# Shaping a nanobody against archaeal prefoldin subunit alpha

The target is the alpha subunit of archaeal prefoldin, a molecular chaperone. The site lies along two helical stretches, where hydrophobic side chains sit among charged and polar ones.

Target sequence: MKKMSENEQKFRLALSQLNAYEQQAQVLEGRIEAINQMMEEIARASAALDELKNMVPDQEILVSLGAGTFLKARVAERERVVFQVGAGVVIEKSVDEVKAKLSERQGELQKSLQTTAQQLDAIVRRARELNRQVQDLAAKISEERGLR

Starting nanobody: DVQLVESGGGLVQPGGSLRLSCAASGRTVSNYTMGWFRQAPGKAREFVVAIYPGGATWDAVSLEGRFTISRDNAKNTVYLQINSLRPEDTAVYYCASPRIGGVLLVQPPNRYDYWGQGTLVTVSS

Computed backbone of the complex, before any changes:
Amino acid sequence: MKKMSENEQKFRLALSQLNAYEQQAQVLEGRIEAINQMMEEIARASAALDELKNMVPDQEILVSLGAGTFLKARVAERERVVFQVGAGVVIEKSVDEVKAKLSERQGELQKSLQTTAQQLDAIVRRARELNRQVQDLAAKISEERGLR
Amino acid sequence: DVQLVESGGGLVQPGGSLRLSCAASGRTVSNYTMGWFRQAPGKAREFVVAIYPGGATWDAVSLEGRFTISRDNAKNTVYLQINSLRPEDTAVYYCASPRIGGVLLVQPPNRYDYWGQGTLVTVSS
């Protein structure tokens, strides 16, 4: 059985490594997307709490049921909200207390995003360098076949 | 909602340089992949360059490094610097962002969900 050339062996190895980097990058991008979605949810909740402060007593609101369907409701309480803590337990907290907790969680998510983004940065830089080597090897293989 | 607005296109001479801007709203540019595409008359839209949340970039090899992406997080704006302009760079340039991050080796347009209206760059002698 004839052996592939040295450049062909290097090329196949480089492609395998590049695919591995791509898979790692996809995992990290998925984590970044999940973090961004959580941060967006927190931002919407915080904005809704700001709006709550500006409502009149018993103000009519629309509560989303999903699929473009809404329930009309009236705001019974504007200064305190129910906040879920683990194990299905909920407690009442002031709007200001909940906003502070949401801000703290936002900060934690931003740090996690930054860490994950740094990991992705390293993978992209390595993949870009390896991609250059792949292009060089492809050119060498083309020359080898043209000279044969 | 996510909106991307490109600006800075125009008529330039071969060998010149141009900087395009993409003002974003509804999305923090430092938290998402941002990319540039272009479409020459009668041709398919093609990938130019992307910047990832960590700041690393990926550019199309065929463009020989003449295209540089950068961002200004304070202005929530992404830039495309085009150097050594050639007549074949004549195209409408689009800013884009995916809902889900793009793949490293291939940045196909159908992986990008948010698009600007485009800005025309014309390179003439």
């Amino acid at each position: 059985m004839k052996k592939m050339s040295e450049n062909e062996q290097k090329f196949r190895l480089a492609l395998s490594q590049l695919n591995a980097y791509e898979q790692q990058a996809q995992v990290l991008e998925g984590r970044i997307e999940a973090i961004n979605q959580m941060m967006e949810e927190i931002a919407r909740a915080s904005a809704a709490l700001d709006e709550l402060k500006n409502m009149v007593p018993d103000q009519e609101i629309l509560v989303s049921l999903g699929a473009g369907t809404f329930l009309k409701a009236r705001v019974a309480e504007r200064e305190r909200v129910v906040f879920q803590v683990g194990a299905g337990v909920v407690i009442e907290k002031s709007v200001d207390e909940v906003k502070a907790k949401l801000s703290e969680r936002q900060g934690e998510l931003q740090k996690s995003l930054q860490t994950t983004a740094q990991q992705l940065d390293a993978i992209v830089r390595r993949a870009r360098e390896l991609n250059r080597q792949v292009q060089d090897l492809a050119a060498k293989i083309s020359e080898e076949r043209g000279l044969r | 909602d996510v909106q991307l607005v490109e600006s800075g296109g125009g008529l330039v001479q071969p060998g010149g340089s141009l900087r395009l801007s993409c003002a974003a709203s509804g999305r923090t540019v430092s938290n998402y992949t941002m990319g540039w595409f272009r479409q020459a008359p009668g041709k398919a839209r093609e990938f130019v360059v992307a910047i990832y949340p960590g700041g690393a970039t990926w550019d199309a090899v065929s463009l020989e490094g003449r295209f540089t992406i950068s961002r200004d997080n304070a202005k929530n704006t992404v830039y495309l610097q085009i150097n050594s302009l050639r007549p074949e760079d004549t195209a409408v340039y689009y800013c884009a962002s995916p809902r889900i991050g793009g793949v490293l080796l291939v940045q196909p347009p159908n992986r990008y969900d948010y698009w600007g209206q485009g800005t025309l760059v014309t390179v003439s002698s």

All structures and binding effects here come from computation rather than experiment. Each round mutates the template, the best nanobody so far. Numbering runs sequentially along each chain, not by an antibody scheme.

## Round 1: W58->D + L104->Q

W58 in the binder's CDR2 loop lies against target A127, R128 and N131, while L104 in CDR3 meets target E22 and V124. Predicted binding is sharply reduced. No reliable complex emerges, plausibly because both mutations remove nonpolar contact surface.

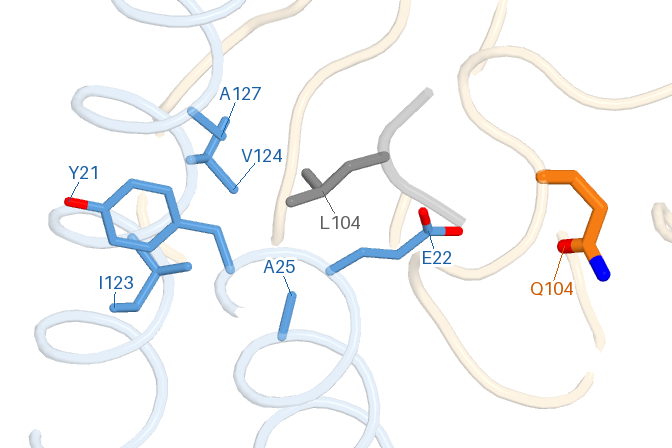
L104->Q on the template's pose, with the old side chain gray, the new orange, and target residues, including E22 and V124, blue. In every panel, a dashed line is a polar contact in that particular model; a bond that most other predictions lack is treated as absent in the text.

## Round 2: G54->Y + I100->L

G54 in CDR2 grazes target A117 and D121, and I100 in CDR3 brushes target E33. The variant is far less likely to bind, by the model. Its placement is uncertain; tyrosine may crowd the helix, though leucine could share responsibility.

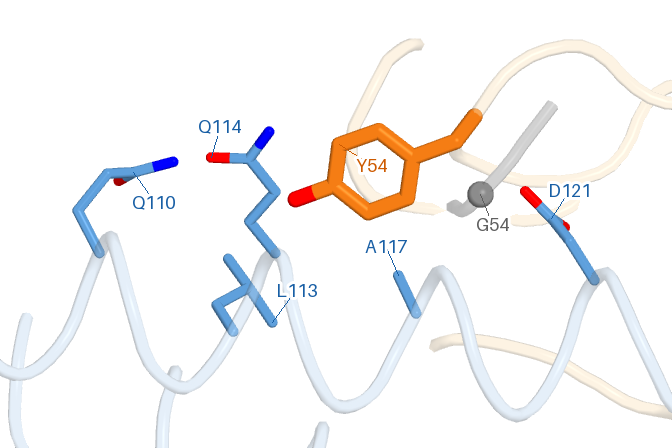
G54->Y beside target L113, A117 and D121.

## Round 3: Y52->W + A56->N

In CDR2, Y52 rests on target L120 and V124. A56 touches target D121 and V124, with a backbone hydrogen bond to D121. The modelled interaction gets much weaker. No dependable arrangement remains, and either larger side chain might overfill this region.

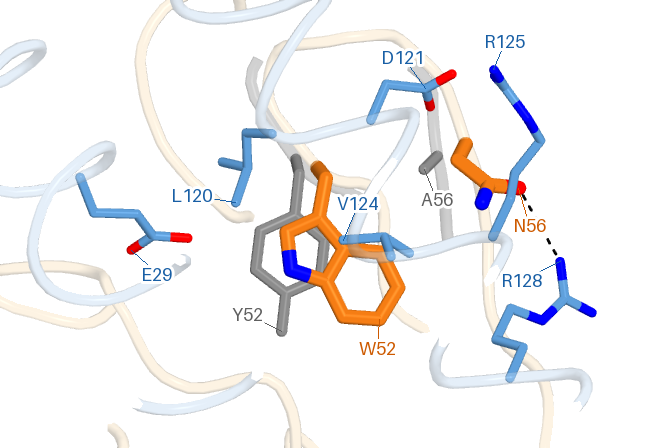
Y52->W + A56->N near target L120, D121 and V124.

## Round 4: A56->Y + W58->Y

Binder A56 sits against target D121 and V124, and binder W58 covers target A127, R128 and N131. The pair is predicted to impair binding severely. The nanobody finds no convincing position, perhaps through crowding at 56 or lost ring surface at 58.

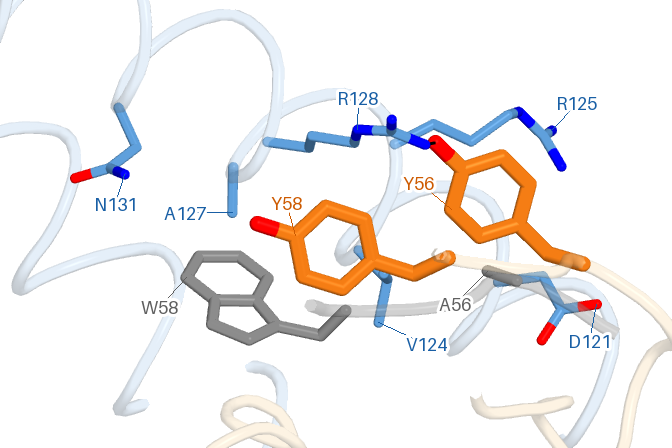
A56->Y + W58->Y alongside target D121, V124, R128 and N131.

## Round 5: G55->L + G101->D

G55 in CDR2 lightly contacts target D121, as G101 in CDR3 does target E29. These mutations are predicted to destabilize the complex greatly. Without a trustworthy structure, one can only infer that leucine lacks room or that aspartate repels target E29.

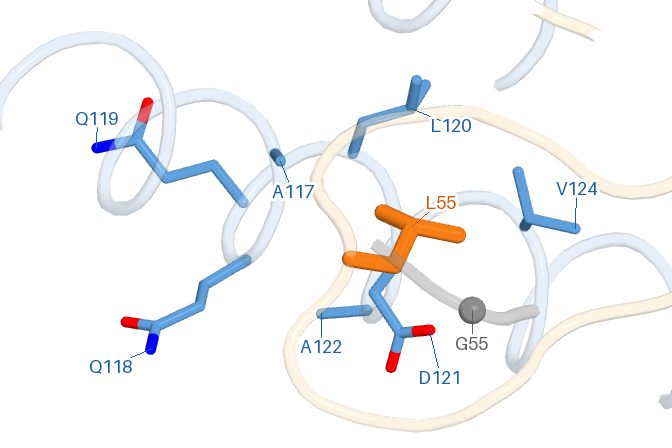
G55->L, overlaid on the template's pose, near target A117 and D121.

## Round 6: Y52->I + I100->H

The binder's Y52 ring covers target L120 and V124, whereas its I100 only skims target E33. By the model, binding becomes much less likely. The new contacts are unresolved, but branched isoleucine may substitute poorly for a flat ring.

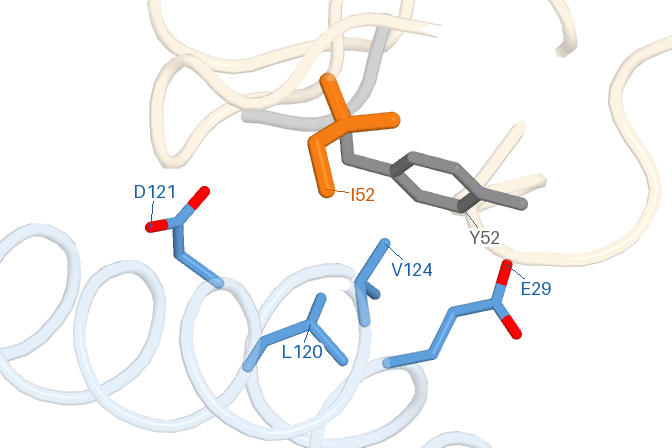
Y52->I facing target L120 and V124.

## Round 7: Y52->I + G54->N

Binder Y52, on target L120 and V124, now changes together with binder G54, which just reaches target A117 and D121. Predicted binding is greatly reduced.

The nanobody shifts: I52 keeps only target V124, and N54 grazes target D121 and V124. In CDR1, N31 and Y32 lose contacts with target N36, and N31 leaves target L113. Gains elsewhere, including a salt bridge from binder R111 to target E22, apparently cannot compensate.

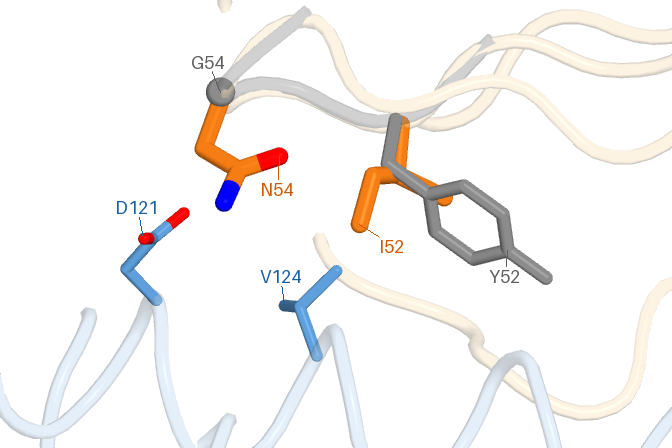
Y52->I + G54->N near target D121 and V124, with the template overlaid on the new pose.

## Round 8: P53->E

P53 in CDR2 leans on target I32. With glutamate here, the modelled interaction gets far weaker. The new side chain touches target I32 and L120 but approaches target E29. Repulsion between these acids probably outweighs the extra contacts binder N31 makes with target N36.

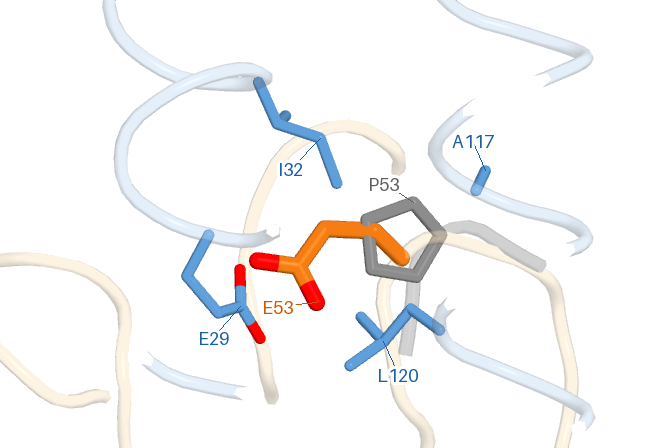
P53->E among target E29, I32 and L120.

## Round 9: V103->I

V103 in CDR3 lies against target E22. Predicted binding is essentially unchanged, and the template keeps valine. Isoleucine makes the same contact, so its extra carbon seems to add little.

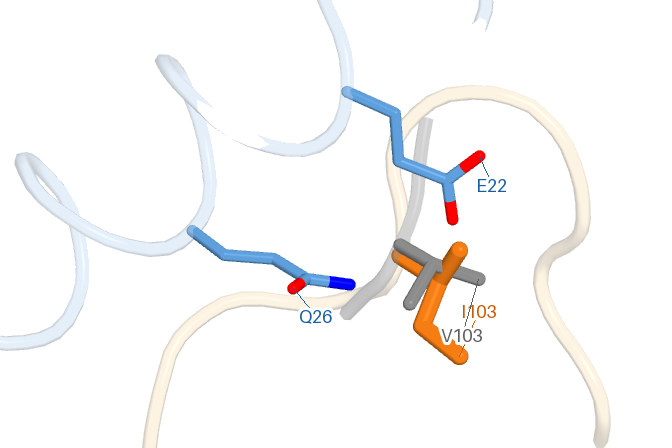
V103->I beside target E22 and Q26.

## Round 10: G54->H + G102->E

Binder G54 makes glancing contact with target A117 and D121, and G102 in CDR3 with target E29. The mutations are predicted to impair binding heavily. No clear binding mode survives; bulk at 54 or another acid near target E29 could explain this.

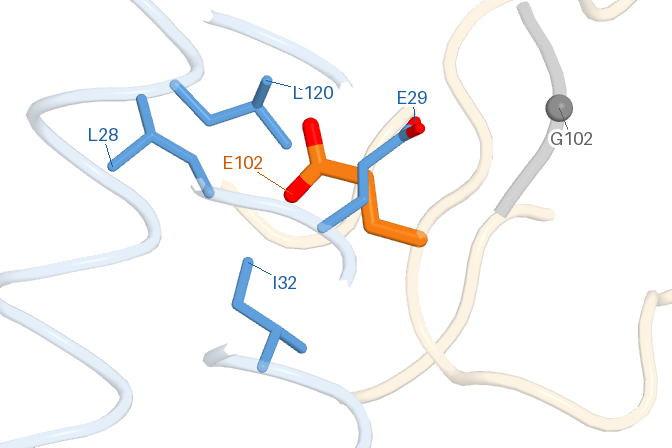
G102->E, placed on the template's pose, near target E29 and I32.

## Round 11: Y32->R + G54->N

Binder Y32 rests against target N36 and hydrogen-bonds to target E40, while binder G54 skirts target A117 and D121. The model finds this variant much less likely to bind and cannot place it reliably. Arginine might complement target E40, but losing the ring or the flexible glycine may cost more.

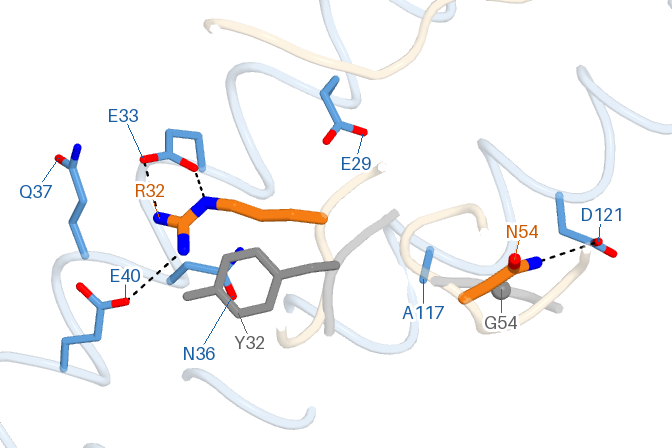
Y32->R + G54->N with target N36, E40, A117 and D121.

## Round 12: Y52->E

Binder Y52, which covers target L120 and V124, changes alone. This is predicted to destabilize the complex severely. The resulting geometry is uncertain, but a charged carboxylate is presumably a poor partner for that hydrophobic patch.

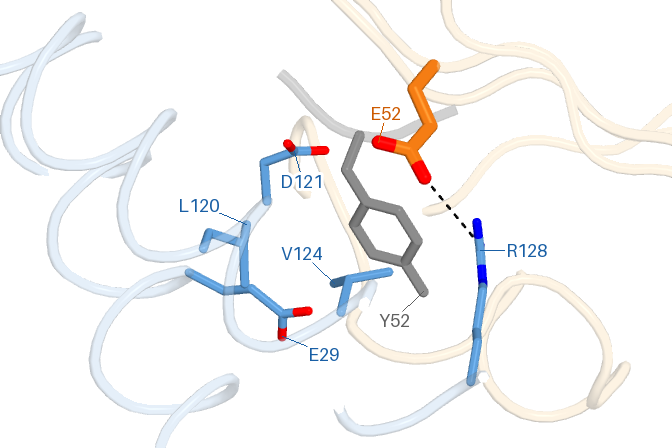
Y52->E near target E29, L120, D121 and V124.

## Round 13: P98->A

P98, near the start of CDR3, has no lasting contact with the target. Predicted binding is improved, and this variant becomes the template. Alanine makes no steady contact either, but binder N31 gains a hydrogen bond to target Q110, and binder I100 settles against target E33. Removing proline's backbone constraint may let the loop sit more comfortably.

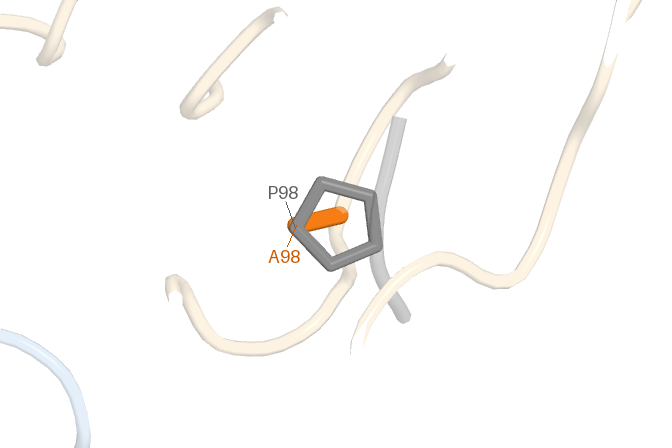
P98->A, with no target residue close enough to show.

## Round 14: A56->L

Binder A56 nestles against target D121 and V124, with a backbone hydrogen bond to the former. The modelled interaction gets much weaker than the new template's. No reliable pose remains, suggesting that this close approach needs a small side chain, consistent with rounds 3 and 4.

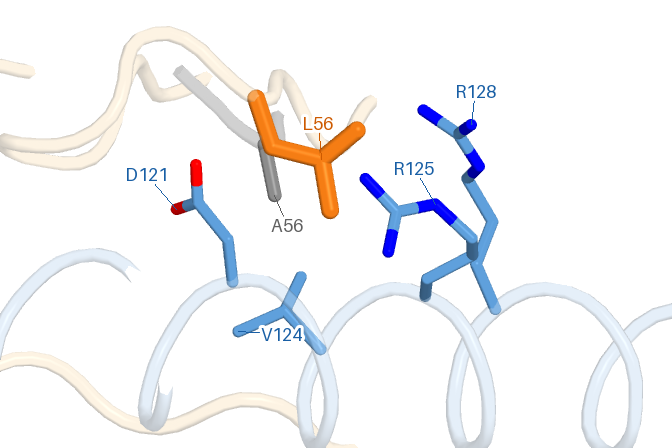
A56->L beside target D121, V124 and R125.

## Round 15: A56->N + R111->T

Binder A56 adjoins target D121 and V124, whereas R111 in CDR3 has no persistent target partner. Predicted binding is strongly reduced, with no well-defined complex. Crowding at 56 is again plausible, although the mutation at 111 may contribute.

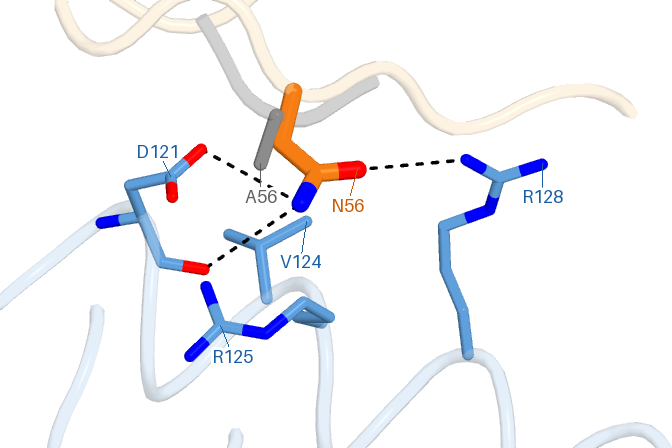
A56->N near target D121, V124 and R128.

## Round 16: V103->T

Binder V103 touches target E22, and threonine has a similar shape with a hydroxyl group. Predicted binding stays about the same, so valine is retained. T103 hydrogen-bonds to target E22 and contacts target Q26, while binder D59 gains a salt bridge to target R128. The cost of stripping water from polar groups may offset these additions.

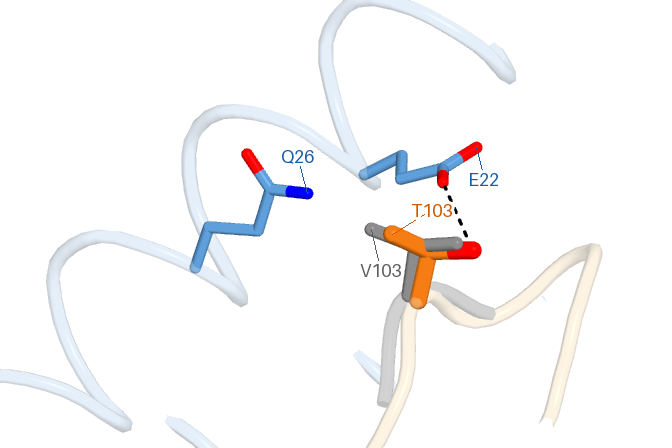
V103->T next to target E22 and Q26.

## Round 17: Y52->N

Asparagine replaces the binder ring spanning target L120 and V124. The modelled interaction gets far weaker, leaving no credible arrangement. Since asparagine is neutral, lost aromatic surface is a likelier common explanation than charge for this round and round 12.

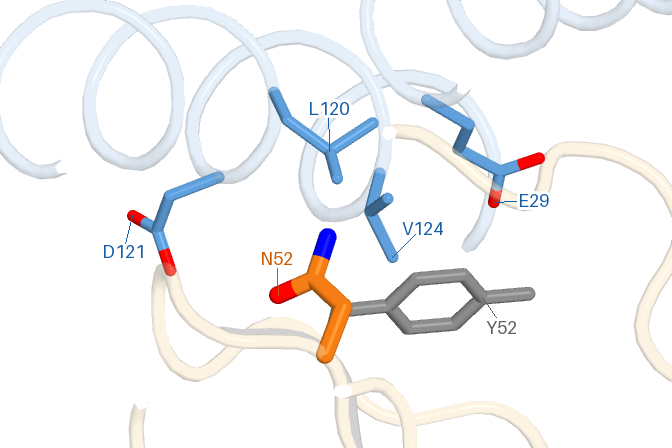
Y52->N, superimposed on the template's pose, near target L120 and V124.

## Round 18: G101->A + N110->S

In CDR3, G101 brushes target E29, and N110 has no consistent target contact. The pair is predicted to improve binding, and both mutations enter the template.

A101 forms a backbone hydrogen bond with target E29, while S110 still lacks a steady partner. Binder N31 gains a hydrogen bond to target N36, and binder P53 and I100 reach target L120 and Q26, respectively. The contacts gained in round 13 disappear, as does that between binder L105 and target E22. Alanine may steady the loop, but neither mutation is tested alone.

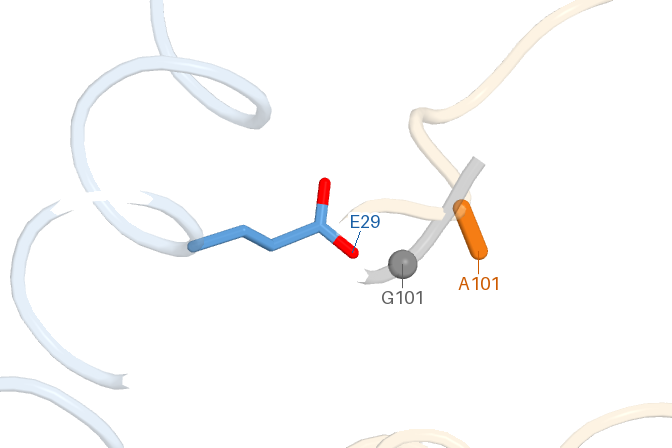
G101->A beside target E29.

## The resulting design

The best design carries P98->A + G101->A + N110->S, and its predicted binding is greatly improved over the start.

Final nanobody: DVQLVESGGGLVQPGGSLRLSCAASGRTVSNYTMGWFRQAPGKAREFVVAIYPGGATWDAVSLEGRFTISRDNAKNTVYLQINSLRPEDTAVYYCASARIAGVLLVQPPSRYDYWGQGTLVTVSS

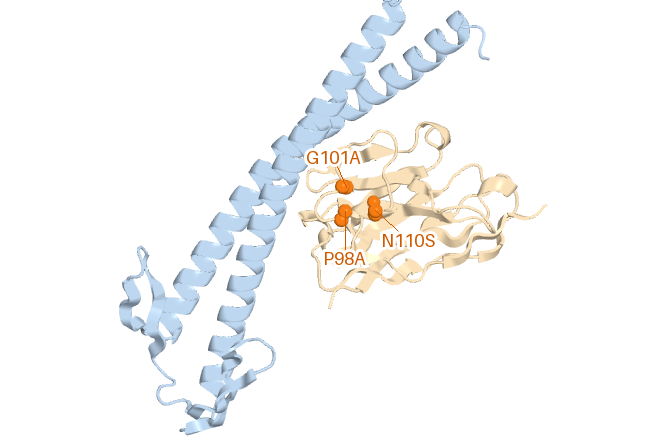
The final complex, with the target pale blue, the binder pale orange and side chains that differ from the start as orange spheres.

## What this target wants from a binder

The predictions favor preserving CDR2: tyrosine at 52 over target L120 and V124, proline at 53 against target I32, small alanine at 56 beside target D121, and tryptophan at 58 along target A127, R128 and N131. Single mutations support the first three; evidence for W58 and the glycines at 54 and 55 comes only from pairs. Polar binder residues supply hydrogen bonds, with N31, Y32 and T57 meeting target N36, E40 and R128, respectively.

CDR3 offers more freedom. The model favors alanine at 98, and alanine at 101 together with serine at 110, while 103 accepts valine, isoleucine or threonine. In the final complex, binder A101 and G102 make backbone hydrogen bonds with target E29, nonpolar binder residues 103 to 105 cover the region around target L18 and E22, and binder D59 and R111 form salt bridges with target R132 and E22, respectively.

The predictions argue against adding bulk at binder positions 54 to 56, replacing the tyrosine at 52, or placing acidic side chains near target E29.